User: The target is a bacterial cysteine methyltransferase.

Target sequence: MSFFKEVYRVVKKIPKGKVLSYGQVAAMLGNPRAARQVGWALNGLQKSEKGMTETPWWRVVNKVGYLSIRGDDPTVKFLQRELLEKEGIKVSEEMVVDMDVYGWRQ

Starting minibinder: SASEFERIEEEILKAFQALLRYILRRAGDDESDEDIISIANALIQLFRAFRRLLRAAAAAEEEEEQ

In silico complex, binder last:
């Protein structure tokens, strides 16, 4: 199974209302230094609408809880915030999620 | 002017955000997540196209003013 497919499999396990960091996803795959590559895999989902809906990419944030997918694209950042808030996750005005409250303990 | 193009870009971004919230709020009851995300992606691509056009227009105006 490719690394990208492994990333998607792990991200699909994140429960509604919880988040992981890119580094936590990488660590779950046995490669804790691959956080950047996790980001690349999630950015690749935009090539398929099915990939965008089947894999809850919005539940992945950076290590401090900042919504940083797609290099701070404001339109994607707004979408991510709205999807998280729909799940009951509070997102600050600075676009940060409280990892102590919403971080998934797998 | 460059400042006017920046203001227009901000207004479009605010409109995009409001429309996104509206769609996500209404669709939570009846629509599949797949359809909602597809519409949101189409809106994202439309906003990106408008931004490219606005920035091209701003660059052309600045060149003309030199």

Reply: Every structure and binding outcome here comes from computation, with no experimental measurement behind it.

User: The first trial is G28P, in the binder's loop. What happens?

Reply: The starting design has no reliable docked position, so Gly28 has no known partners. The predicted effect is neutral. Placement stays uncertain, and the edit is dropped.

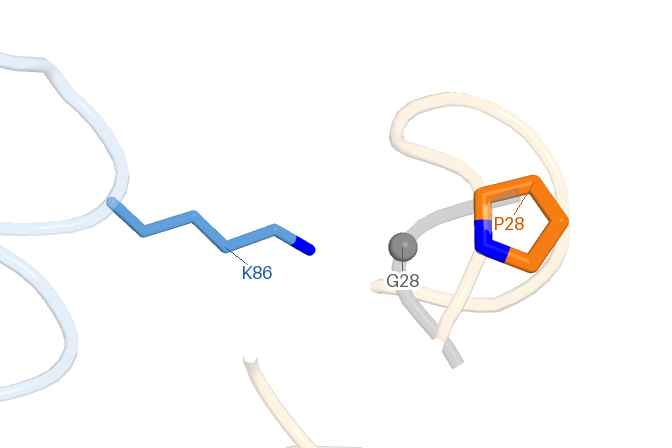
G28P near target Lys86, with the old side chain gray, the new one orange and target residues blue. Dashes in these pictures mark polar contacts in a single prediction; the text counts only contacts that most of the models share.

User: What about L24V in helix 1 together with S38T in helix 2?

Reply: Neither original residue has dependable contacts. The pair is predicted to stabilize the complex greatly, and this design becomes the parent. Val24 rests against target Glu82 and Lys86, while Thr38 hydrogen-bonds to target Glu49. These short, branched side chains may help seat both helices, but their contributions cannot be separated.

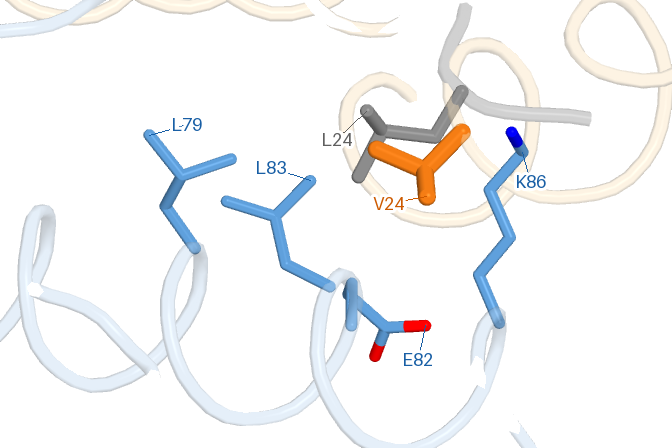
L24V with target Leu79, Glu82, Leu83 and Lys86.

User: Binder Ala40, in helix 2, touches target Leu79. How does A40L fare?

Reply: Predicted affinity is much lower, so alanine stays. Leucine still meets Leu79, and binder Arg51 gains a hydrogen bond to the target's Asp72 backbone. The likely problem is too much bulk where the helix lies close to the target.

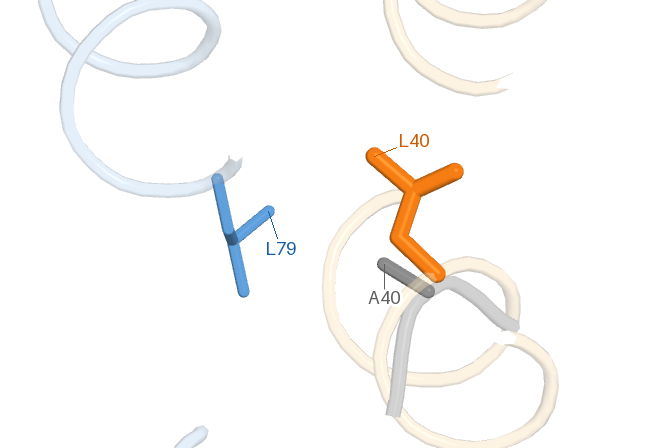
A40L beside target Leu79.

User: Further along that helix, Phe47 lies against target Asp73 and Thr75. And F47Y?

Reply: It outperforms the parent in silico and is carried forward. Tyrosine keeps the same partners. Its hydroxyl may suit these polar neighbors, though no new hydrogen bond is evident.

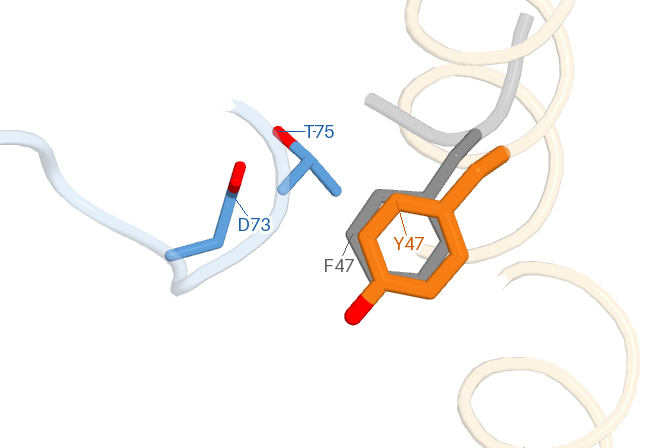
F47Y with target Asp73 and Thr75.

User: In helix 1, Leu13 contacts target Pro74 and Phe78, and Arg25 forms salt bridges with target Glu82 and Glu85. What do L13P and R25Y do?

Reply: They are computed to be strongly unfavorable and are discarded. Pro13 only grazes Phe78, and Tyr25 has no lasting partner. Proline probably distorts the helix while tyrosine gives up the charge pairing, and either could be responsible.

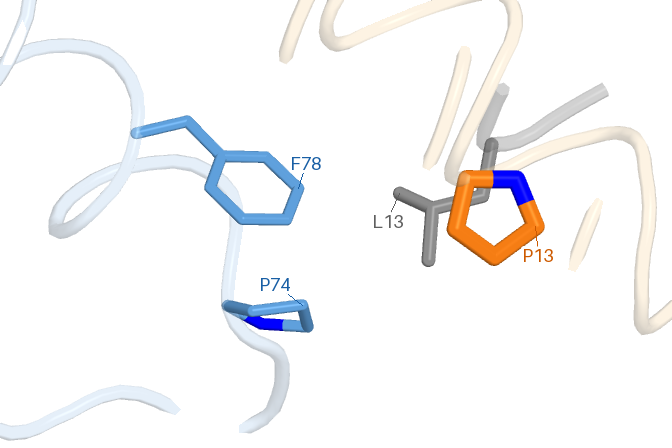
L13P with target Pro74 and Phe78.

User: Next come F16S, V24W and R25N. In the parent, Phe16 touches target Thr75 and Phe78, Val24 meets Glu82 and Lys86, and Arg25 has its salt bridges.

Reply: This trio badly underperforms, and the parent stands. The binder can no longer be placed reliably. Losing an aromatic ring, adding bulk and removing a charge are all plausible causes.

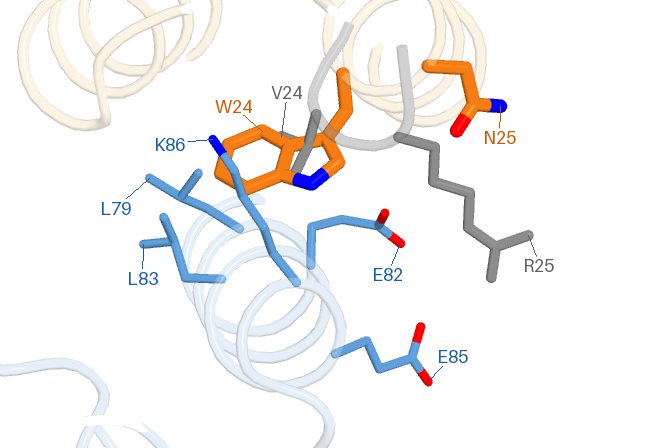
V24W and R25N with target Leu79, Glu82, Leu83, Glu85 and Lys86.

User: How about G28W, N41K and I44A? Binder Gly28 brushes target Lys86, Asn41 brushes Glu49, and Ile44, in helix 2, sits against Thr75.

Reply: The predicted effect is strongly negative, so none is kept. Trp28 still only skims Lys86, Lys41 reaches target Met52 and the Gln46 backbone, and Ala44 remains by Thr75. Binder Arg48 loses its hydrogen bond to Thr75. Shrinking residue 44 may loosen this patch, but the trial does not isolate it.

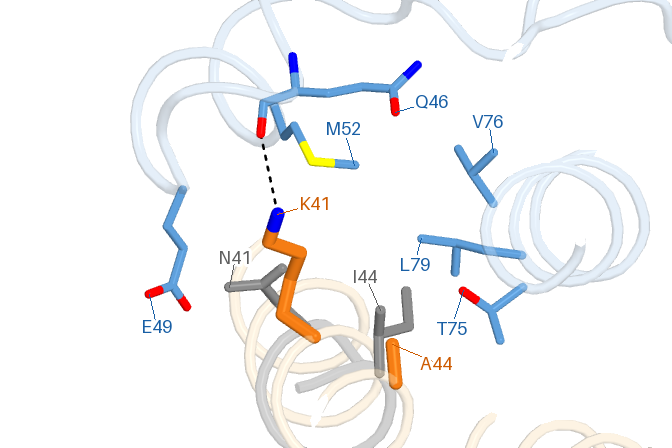
N41K and I44A with target Gln46, Glu49, Met52, Thr75, Val76 and Leu79.

User: Then what if that isoleucine beside target Thr75 changes alone, with I44T?

Reply: That is predicted to destabilize the complex severely, and isoleucine stays. Threonine keeps the contact but is smaller and more polar, which probably suits the nearby target Val76 and Leu79 poorly.

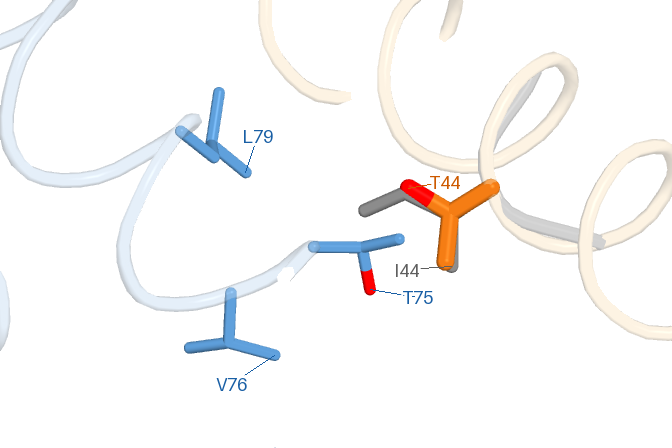
I44T with target Thr75, Val76 and Leu79.

User: Binder Gln17 touches target Phe78, while Ile37 nestles among target Met52, Thr53, Trp58 and Leu83. What of Q17L with I37H?

Reply: Predicted affinity is lower, and both are dropped. Leu17 keeps Phe78, but His37 loses Met52. A polar ring may fit this largely hydrophobic patch less well, although Leu17 could also contribute.

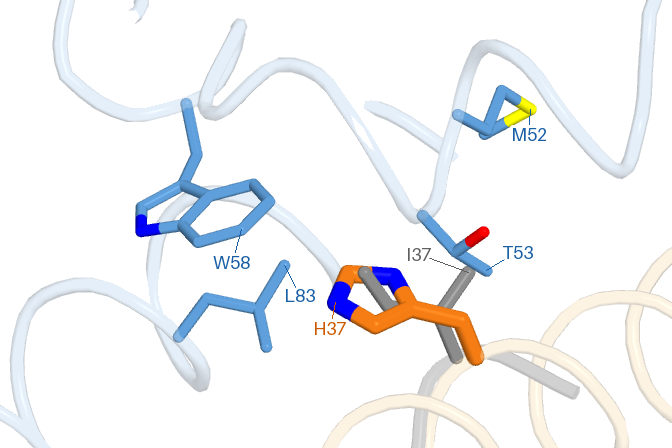
I37H with target Met52, Thr53, Trp58 and Leu83.

User: Glu31, in the binder's loop, has no persistent target partner. Does E31A matter?

Reply: It is computed to be favorable and joins the parent. Ala31 makes only glancing contact with target Lys86, too little to explain the gain. Removing a negative charge from an acidic loop near an acidic target surface might help.

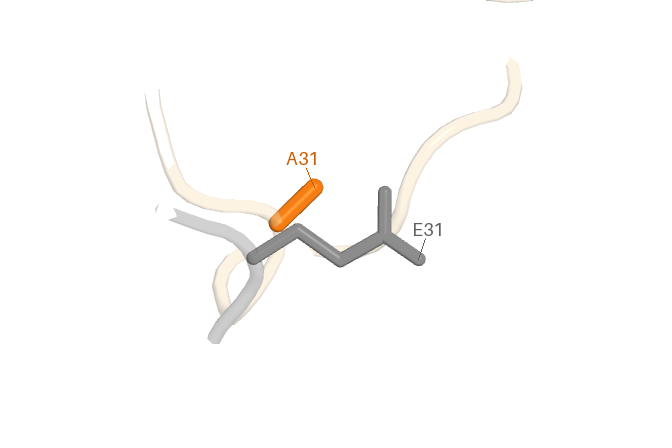
E31A, with no target residue near enough to be drawn.

User: What about L13R and F16R, where the binder meets target Pro74, Thr75 and Phe78?

Reply: Together they fall far below the parent in silico and are rejected. No dependable binding arrangement remains. Two charged side chains probably make poor substitutes for hydrophobic cover over the proline and phenylalanine rings.

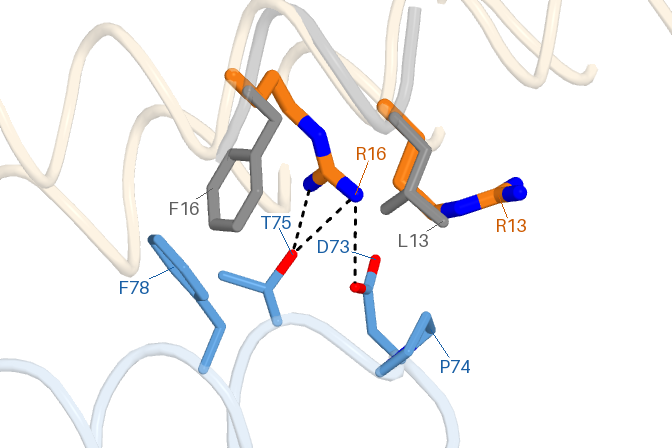
F16R and L13R with target Asp73, Pro74, Thr75 and Phe78.

User: Back at binder Ile44, against target Thr75, how does I44F do?

Reply: The predicted effect is negative, so the parent is unchanged. The ring adds contact with target Leu79, but binder Phe16 loses Thr75 and Phe78, and binder Leu20 loses Leu79. It seems to displace helix 1. Taken with I44T, this suggests the site prefers a medium-sized hydrophobic residue.

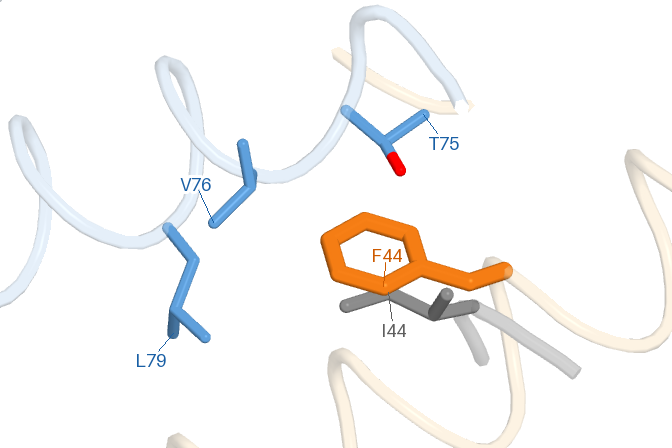
I44F with target Thr75, Val76 and Leu79.

User: One helical turn on, Arg48 forms a salt bridge with target Asp73 and a hydrogen bond with Thr75. What does R48T do?

Reply: Predicted affinity drops sharply, and arginine is retained. Thr48 holds no stable contact, and binder Leu13 and Phe16 slip off target Phe78. The long, positive side chain likely anchors this end of the interface.

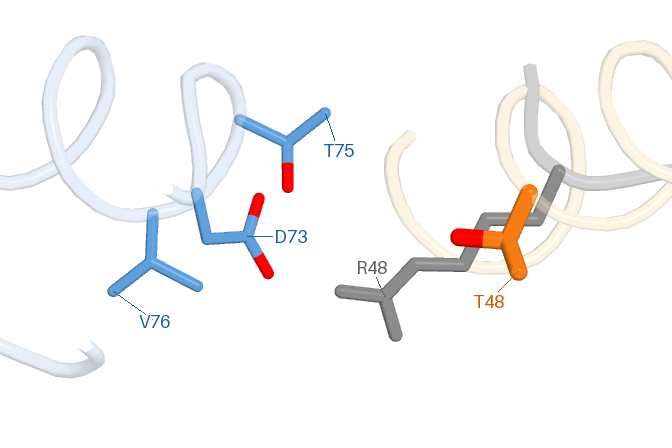
R48T with target Asp73, Thr75 and Val76.

User: Now Q17V, A18S and D33P. Binder Gln17 touches target Phe78, Ala18 has no regular partner, and Asp33 lies against target Trp58, close to Glu87.

Reply: The combination is predicted to stabilize the complex and becomes the parent. Val17 keeps Phe78, Ser18 stays unengaged, and Pro33 keeps Trp58. Backbone hydrogen bonds appear, from binder Gly28 to target Lys86 and from binder Arg51 to target Asp72, though Leu13 and Phe16 leave Phe78. Proline removes the like charge near Glu87 and may suit the start of helix 2, but no single edit can be credited.

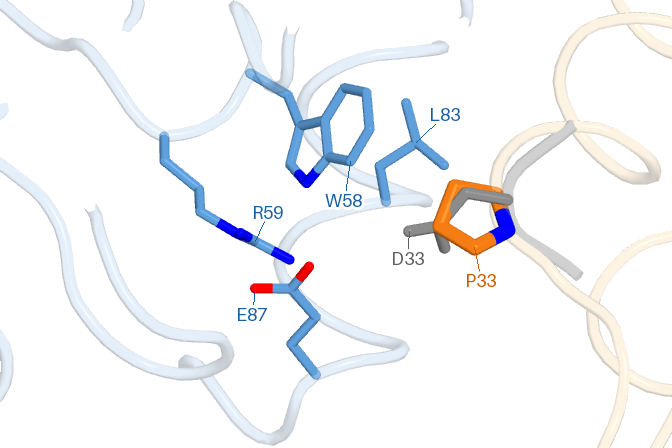
D33P with target Trp58, Arg59, Leu83 and Glu87.

User: Binder Phe16 now touches just target Thr75. What happens with F16D?

Reply: It is computed to be unfavorable and is not kept. Asp16 finds no steady partner, and binder Ile44 and Tyr47 lose target Thr75 and Asp73, respectively. The ring probably supports packing that a small, charged residue cannot, consistent with the trials containing serine or arginine here.

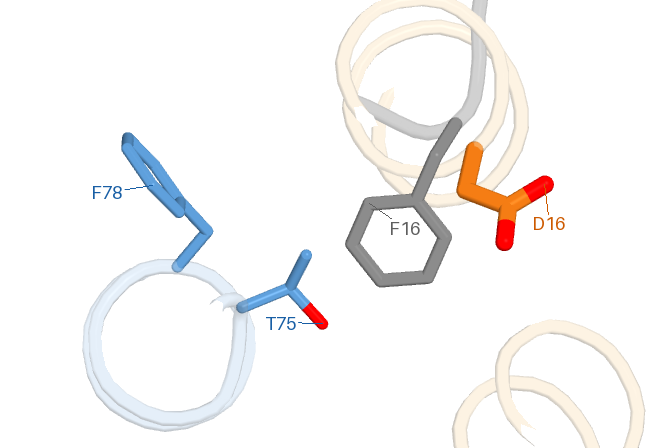
F16D with target Thr75 and Phe78.

User: And L53V, where the helix 2 leucine has no consistent target contact?

Reply: Predicted affinity is essentially unchanged, so leucine stays. Valine makes no regular contact either, suggesting that this position lies outside the interface.

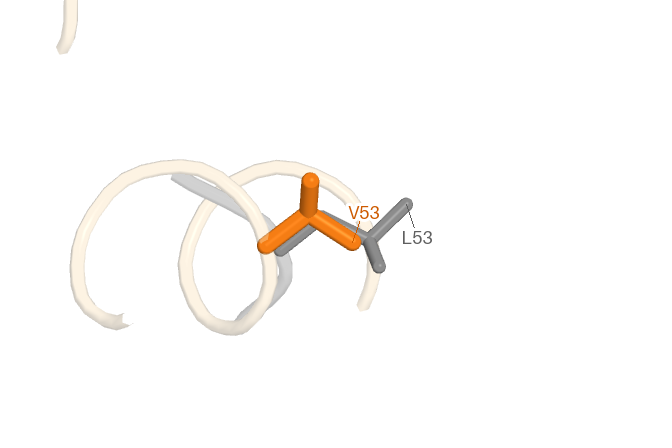
L53V, with no target residue within drawing range.

User: Which design is best overall?

Reply: The one carrying Q17V, A18S, L24V, E31A, D33P, S38T and F47Y. It far outperforms the start in silico, with a confidently predicted interface.

Final sequence: SASEFERIEEEILKAFVSLLRYIVRRAGDDASPEDIITIANALIQLYRAFRRLLRAAAAAEEEEEQ

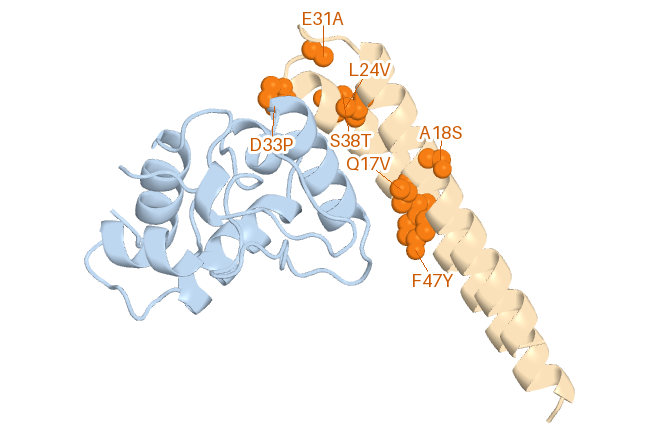
The final complex, with the target pale blue, the binder pale orange and side chains that differ from the start as orange spheres.

User: So what does this target want from a binder?

Reply: The predictions favor two helices presenting well-fitted hydrophobic side chains. On binder helix 1, Leu13, Phe16, Val17 and Leu20 cover target Pro74, Thr75, Phe78 and Leu79, with compact Val24 against Glu82. On helix 2, Pro33, Ile36 and Ile37 cover the patch around target Trp58 and Leu83. Position 40 does better small, and position 44 with isoleucine.

Polar groups complete the modelled interface. Binder Arg48 and Arg51 pair with target Asp73 beside the binder's Tyr47, Arg21 pairs with target Glu82 and Glu85, and Thr38 hydrogen-bonds to target Glu49. Of these arginines, only Arg48 is tested by an edit.

The predictions disfavor extra bulk at binder positions 40 and 44, small polar replacements at 16 and 44, and losing Arg48. Less certainly, they argue against proline within helix 1, histidine at 37, and acidic residues at 31 and 33.